# Design review: a minibinder against a Gamma-glutamylcyclotransferase AIG2-like protein

The target was the Gamma-glutamylcyclotransferase AIG2-like domain-containing protein from Candidatus Thorarchaeota.

Target sequence: MSSSGSNQWLVGYGTFITKGTWKRYPSSKVCKVPGFRRVYNPEMAWYPFAIVDEQAEILAVCFLVNDKHLEHFDRIEGVELGLYERIKKEVFIKMDDAWITIEAWIYLPTGGTMRHPLFPWDDSKDRWLNDEIRKLVELQGCFPEFF

Starting binder, 94 residues: SEEIIRLLREILRKLEDFYFRVDDIPLDDVLEAFRRIKEEFRRDFEPVLEKLRKENPELAEKIRERFERVMRYGGIHGVIASISLTRTLIRSLQ

Predicted complex (target, then binder):
């Protein structure tokens, strides 16, 4: 597949969901991101992080983007500043009532971000799903799996 | 404290408006947009901290410490941390 103008999957597990980015992409599907845990503490920061946890899985969305979209998101996520980095991972998307494997980009905090004293290491309950995603009733029609 | 809460809600509205519209900022303007919203936040939040110091100096000191940490964040993460700080302070005053 040609890289120029090619569409690629991007995972949105945090603010890509709650700030409504997914609405711009008709390709948006619910996805499962194995091997990661979503951590969030509203007393520290108003956004989640994904950290490695082989026994965990994040319920998220993914959507198709091109290279220009990725450049824009890199700028917003602070990749140039060393705050986040993106990697490719195998994830599962729901297609026609079945989960299929795809490759997708995911933004992860860098080591520097994870050493910040406000980092919410103690979250084992997926507070972002429970406290922020589930408050958004508009998601029920599009992503009933969150509810 | 009603005036402080009103000022904080206005700050929060500005930050949230930026947050919900960040995807619309042209690529070449993104870094400058983040610089500007951060400067606006500092300009707007500092007077609130001074008012708070007169009413509740212990809380004001705690919030000042967090504010200084927040101002070291960059990009969208700085905006989100500013939203979080502002919301936390509003909840503490209600």
């Amino acid at each position: 597949m040609s890289s120029s103008g090619s569409n690629q999957w991007l995972v949105g597990y945090g603010t890509f969901i709650t700030k409504g980015t997914w609405k711009r992409y008709p390709s948006s599907k619910v996805c499962k991101v194995p091997g990661f845990r979503r951590v969030y503490n509203p007393e520290m920061a108003w956004y989640p992080f994904a950290i490695v946890d082989e026994q965990a899985e994040i319920l998220a969305v993914c959507f198709l983007v091109n290279d220009k979209h990725l450049e824009h998101f890199d700028r917003i996520e602070g990749v140039e500043l060393g705050l986040y980095e993106r990697i490719k991972k195998e994830v599962f998307i729901k297609m026609d009532d079945a989960w299929i494997t795809i490759e997708a980009w995911i933004y992860l905090p860098t080591g520097g971000t994870m050493r910040h004293p406000l980092f919410p290491w103690d979250d084992s309950k997926d507070r972002w799903l429970n406290d922020e995603i589930r408050k958004l009733v508009e998601l029920q029609g599009c992503f009933p799996e969150f509810f | 404290s009603e005036e402080i809460i009103r000022l904080l809600r206005e700050i929060l509205r500005k930050l949230e408006d930026f947050y919900f519209r960040v995807d619309d900022i042209p690529l070449d303007d993104v870094l400058e947009a983040f610089r500007r919203i951060k400067e606006e936040f500092r300009r707007d939040f500092e007077p609130v901290l001074e008012k708070l110091r007169k009413e509740n100096p212990e809380l004001a000191e705690k919030i000042r410490e967090r504010f200084e940490r927040v101002m070291r964040y960059g990009g969208i993460h700085g905006v989100i941390a500013s939203i979080s700080l502002t919301r936390t302070l509003i909840r503490s005053l209600q």

Every structure and effect described here was computed by a prediction model, not measured, and real binding may differ.

## 1. Candidate D23P

Scored the D23P variant; strongly detrimental by prediction, so the starting design remained the incumbent. D23 sat on the binder's first helix, where its acid paired with the target's K19 and R24, hydrogen-bonded to T21 and rested against T21 and R24. With P23 the complex could not be placed with confidence. Proline has no charge to offer two basic residues and it disfavors helices; either could account for the loss.

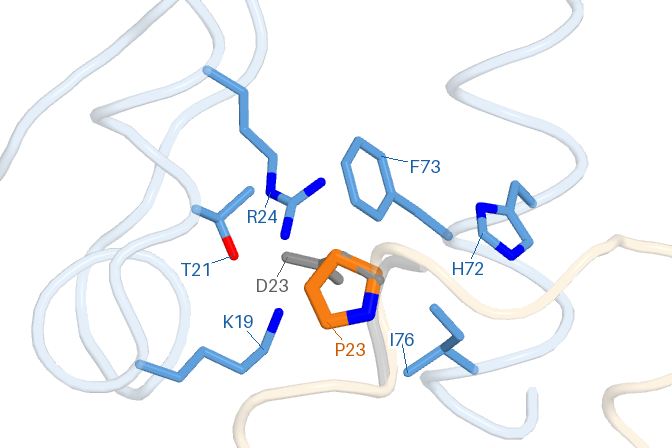
Binder D23P laid onto the earlier design's pose, old side chain gray and new one orange, with target residues including K19, T21 and R24 in blue. Throughout, dashed lines are the polar contacts of just the one model drawn; a bond that most other predictions lack is treated as absent in the text.

## 2. Candidate D24W

Predicted affinity after D24W stood below that of the incumbent, which was kept. D24, next along the first helix, formed a salt bridge with target R24. W24 still lay against R24, but without a charge to pair with it. Elsewhere, binder D23 lost its own salt bridge to R24, Y19 its hydrogen bond to T18, and V22 its contact with K19, while binder I76 gained one with target E77. The likely reason is that an aromatic ring could not replace an acid facing arginine.

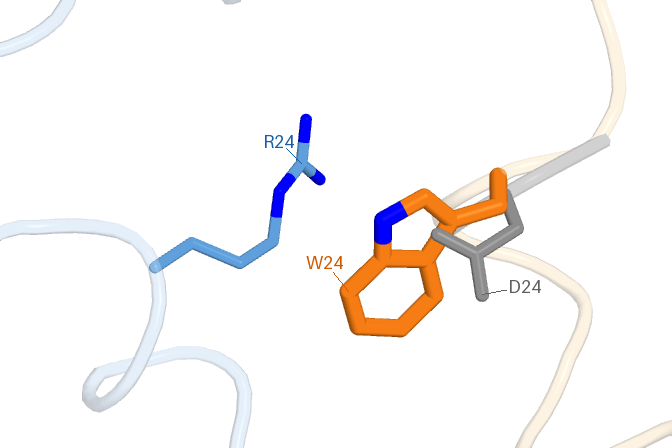
Binder D24W beside target R24.

## 3. Candidate G75L

Our model estimated that G75L greatly diminished binding, and the incumbent stayed. G75 lay in the loop before the binder's last helix and had no steady contact with the target. The model gave no trustworthy placement for the L75 version, so there were no new contacts to read. Leucine adds a greasy side chain where there was none, which may have been unwelcome, but the contacts themselves do not explain the result.

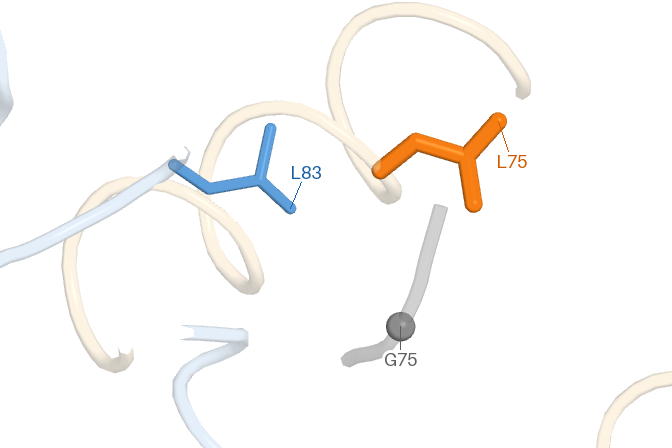
Binder G75L laid onto the earlier design's pose, near target L83.

## 4. Candidate D23N

Scored the D23N variant; strongly detrimental by prediction, and not carried forward. This replacement returned to D23, with its salt bridges to target K19 and R24 and its hydrogen bond to T21. Asparagine is nearly the same size as aspartate but neutral, and the model could no longer settle on a reliable complex. Since so little else changed, the negative charge was probably what mattered between those two basic residues.

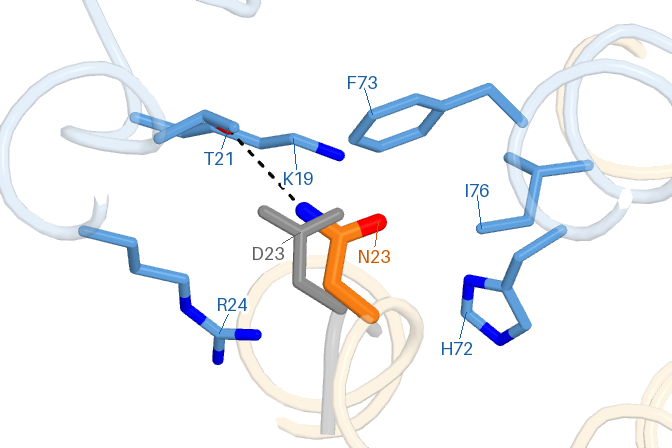
Binder D23N with target residues including K19, T21 and R24.

## 5. Candidate F20P

Predicted affinity after F20P stood far below that of the incumbent, which was retained. F20, on the first helix, placed its aromatic ring against target K19. With P20, no dependable binding pose emerged. Proline is smaller, lacks the ring and tends to break helices, so the damage may have come as much from the binder's own fold as from the lost contact.

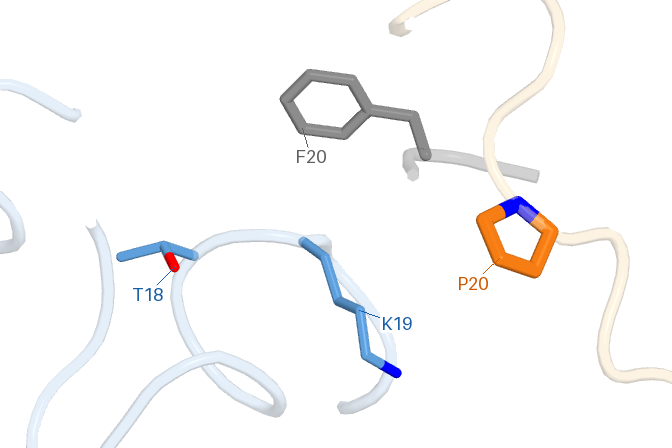
Binder F20P laid onto the earlier design's pose, with target T18 and K19.

## 6. Candidate G74I

Our model estimated that G74I greatly diminished binding, so the incumbent was unchanged. G74, beside G75 in the same loop, made only a marginal contact with target L83. The I74 complex could not be positioned with any certainty. Isoleucine might have seemed suited to a leucine neighbor, yet it is bulky and branched where glycine had been small and flexible; the loop may not have tolerated that.

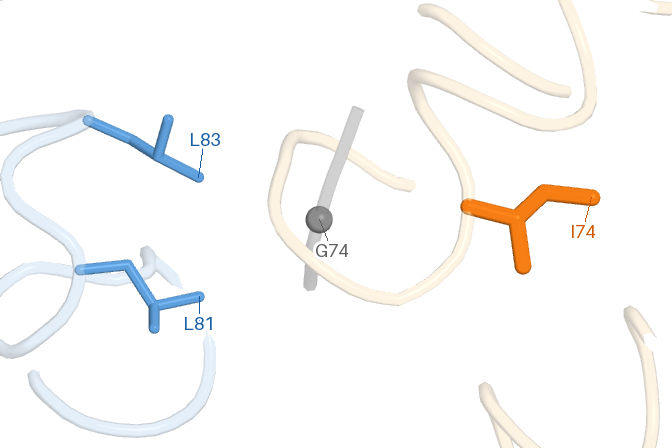
Binder G74I laid onto the earlier design's pose, with target L81 and L83.

## 7. Candidate D24Q

Scored the D24Q variant; strongly detrimental by prediction, and dropped. D24 had its salt bridge with target R24; Q24 kept touching R24 but, being neutral, could not form one. At a distance, binder Y73 lost both its hydrogen bond to and its packing against target H116, while the backbones of binder I76 and target I76 formed a hydrogen bond. As with tryptophan here, the missing negative charge is the plainest explanation, though the loss at Y73 may also have contributed.

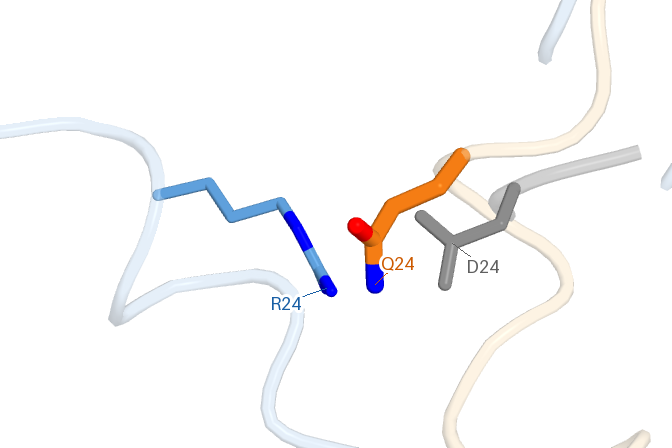
Binder D24Q beside target R24.

## 8. Candidate Y19Q

Predicted affinity after Y19Q stood far below that of the incumbent, which stayed in place. Y19, on the first helix, packed against target T15, K19 and W46 and hydrogen-bonded to T18. Q19 left the model without a confident arrangement of the two chains. Glutamine is polar but has no aromatic ring, so it probably could not cover the same mixed patch, W46 in particular.

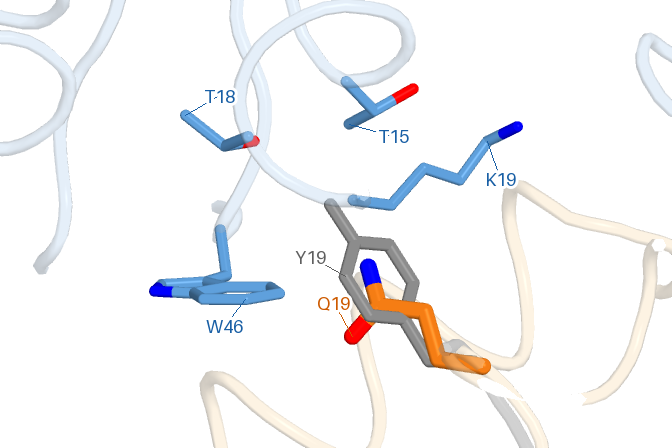
Binder Y19Q laid onto the earlier design's pose, with target T15, T18, K19 and W46.

## 9. Candidate L27N

Our model estimated that L27N boosted binding, and it became the new incumbent. L27, on the second helix, had rested on target E71, H72 and R75, with its backbone hydrogen-bonded to R75. N27 kept that backbone bond and its contact with H72. Elsewhere, binder R66 formed a salt bridge with target E43, and E16 and F20 reached W46, while Y73 lost its hydrogen bond to H116. A polar side chain probably suited these polar and charged neighbors better than leucine, although the changes elsewhere may have helped too.

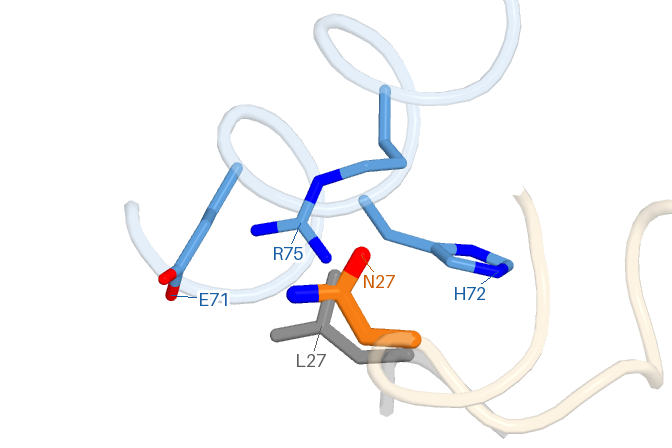
Binder L27N with target E71, H72 and R75.

## 10. Candidate R66W

Scored the R66W variant; detrimental by prediction, so the L27N design stayed the incumbent. R66, on the third helix, was now paired by charge with target E43. W66 packed on E43 and M44 instead, giving up the salt bridge. E16 and F20 also lost their contacts with W46, and D23 its packing on T21, though S84 gained a contact with A45. An added touch on M44 apparently did not make up for the lost positive charge opposite E43.

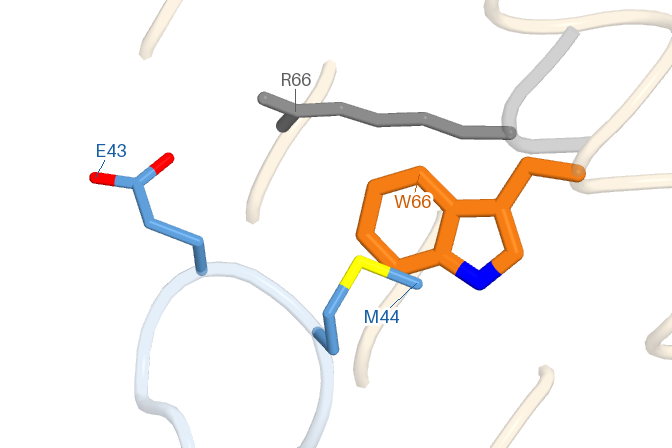
Binder R66W with target E43 and M44.

## 11. Candidate G75R

Predicted affinity after G75R stood above that of the incumbent, and the replacement was carried forward alongside L27N. G75 had only brushed target I76 and L83. R75 on the binder formed a salt bridge with target E80, used its side chain to hydrogen-bond to the backbone of the target's own R75, and packed on I76, G78 and L81. Binder H77 gained contacts with E77 and L83, and V30 moved from I76 to H72. The opposite charge of E80 is the likely attraction; leucine at this position had no such partner.

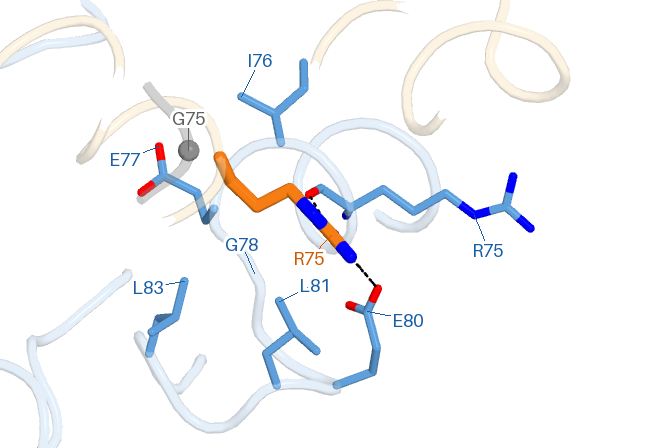
Binder G75R with target residues including I76, G78, E80 and L81.

## 12. Candidate Y19N

Our model estimated that Y19N greatly diminished binding, so the design with L27N and G75R remained the incumbent. There Y19 packed on target T18, K19 and W46, and its side chain hydrogen-bonded to T18 and to the backbone of K19. With N19 no convincing pose was found. Asparagine, like glutamine before it, is polar but lacks an aromatic ring, which again seems to be what this spot needed.

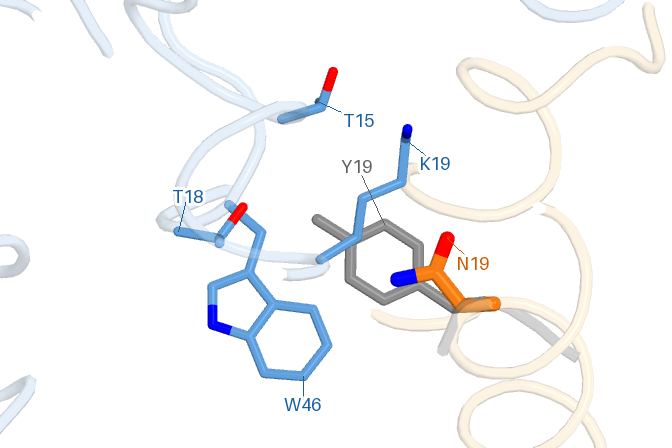
Binder Y19N laid onto the earlier design's pose, with target T15, T18, K19 and W46.

## 13. Candidate E16H

Scored the E16H variant; detrimental by prediction, and set aside. E16, near the start of the interface on the first helix, had only a faint contact with target W46. H16 packed on W46 properly, and S84 gained a hydrogen bond to the W46 backbone. However, Y19 lost its hydrogen bonds to T18 and the K19 backbone, along with its packing on T18. The better local contact was probably outweighed by the disruption at Y19.

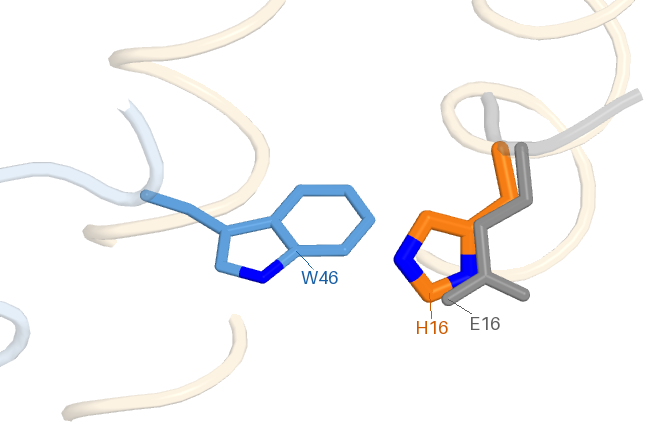
Binder E16H beside target W46.

## 14. Candidate L31N

Predicted affinity after L31N stood level with that of the incumbent, which was kept. L31, on the second helix, lay against the target's R75, and N31 did the same. The only other shift was V30, which exchanged its contact with H72 for one with I76. A polar side chain appears as acceptable as a greasy one beside this arginine.

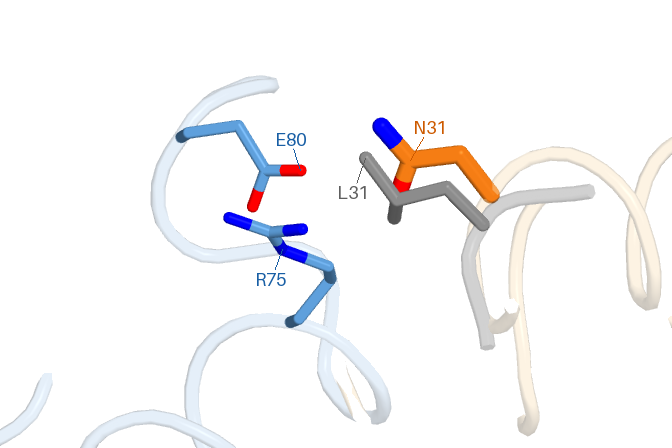
Binder L31N with target R75 and E80.

## 15. Candidate F34W

Our model estimated that F34W greatly diminished binding, and the incumbent stood. F34, also on the second helix, packed on target I76, and W34 still did. The losses lay elsewhere: Y19 from T18, V30 from H72, and H77's hydrogen bond to Y47; S84 gained a contact with A45. Tryptophan's greater bulk may have shifted the binder slightly, but the contacts do not fully account for so large a drop.

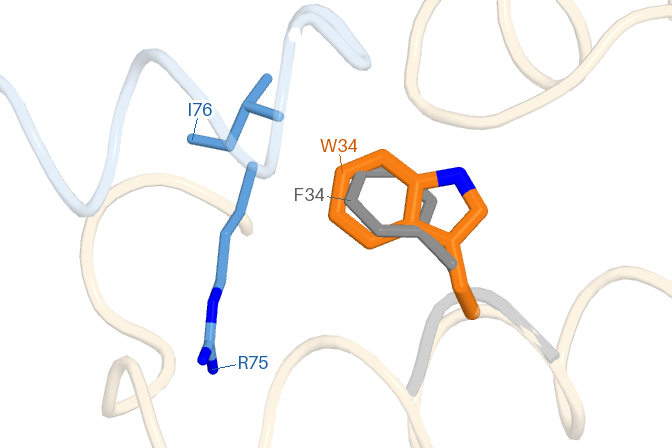
Binder F34W with target R75 and I76.

## 16. Candidate I83W

Scored the I83W variant; strongly detrimental by prediction, and not adopted. I83, on the last helix, packed on target W46, and W83 kept that contact. Meanwhile Y19 lost its packing on T18 and its hydrogen bond to the K19 backbone, and V22 came away from K19. A larger ring against W46 brought no visible gain, and its size probably disturbed the neighboring fit.

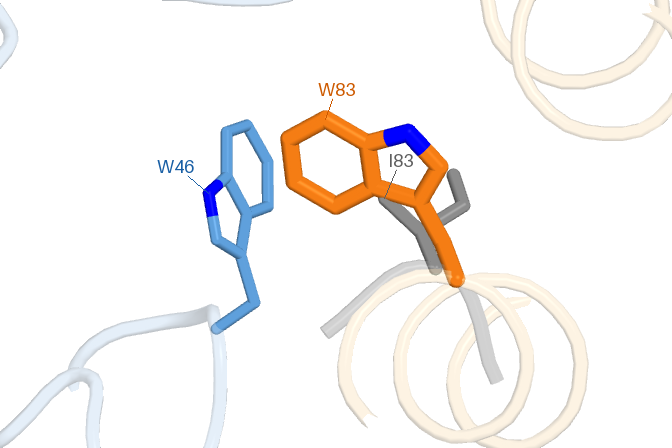
Binder I83W beside target W46.

## 17. Candidate R87Q

Predicted affinity after R87Q stood level with that of the incumbent, which was retained. R87, farther along the last helix, packed on target W46, whereas Q87 had no lasting contact with the target. Losing the arginine cost nothing noticeable, so its touch on W46 was probably of little weight.

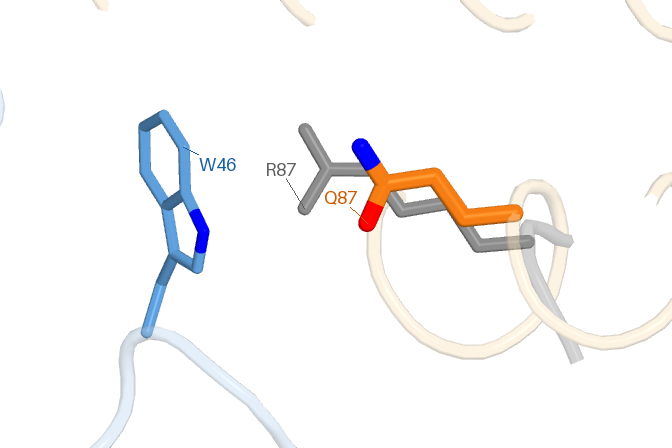
Binder R87Q beside target W46.

## 18. Candidate I76K

Our model estimated that I76K greatly diminished binding, and the incumbent was unchanged. I76, at the start of the last helix, packed on target I76 and E77, with a backbone-to-backbone hydrogen bond to I76. K76 kept the bond and the I76 contact, and added a salt bridge with E77 and a hydrogen bond to T15. Yet Y19 lost its hydrogen bonds to T18 and the K19 backbone, and its packing on T18. Putting a charge where a greasy side chain had faced isoleucine was probably costly despite the new polar contacts.

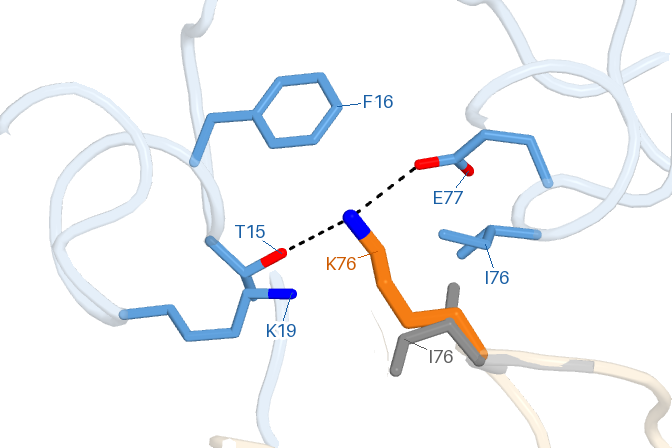
Binder I76K with target residues including T15, I76 and E77.

## The best design

The best design carried L27N and G75R, and was predicted to bind far better than the starting one.

Best binder sequence: SEEIIRLLREILRKLEDFYFRVDDIPNDDVLEAFRRIKEEFRRDFEPVLEKLRKENPELAEKIRERFERVMRYGRIHGVIASISLTRTLIRSLQ

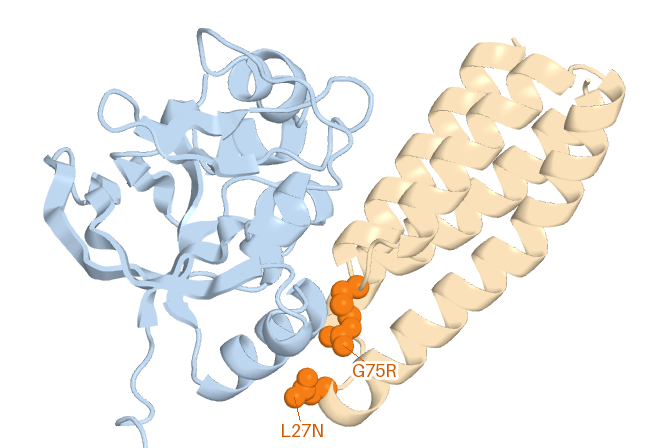
The whole complex, target pale blue and binder pale orange, with the changed side chains N27 and R75 as orange spheres.

## What this target wants from a binder

The predictions favor matching charge to the target's own. Its basic K19 and R24 call for acids at binder positions 23 and 24: neutral replacements lost ground at both, and D23N is the clearest case. Its acidic E80 welcomed arginine at 75, and E43 favored arginine over tryptophan at 66.

Position 19 calls for tyrosine, which combines an aromatic ring for W46 with hydrogen bonding near T18 and K19; both smaller amides failed there. Several weaker candidates elsewhere also disturbed Y19, so its contacts are worth checking after any change. Position 76 favors a greasy side chain against the target's I76, even with an acid close by.

On the second helix, asparagine was favored at 27 near H72 and R75, though contacts gained elsewhere may share the credit. Position 31 accepted either leucine or asparagine, and position 87 looks free to change.

The predictions advise against proline in the first helix, isoleucine at G74, and tryptophan at 34 or 83, where the original contact survived but predicted binding fell. A new contact was not enough by itself: E16H and I76K both gained some and still lost overall.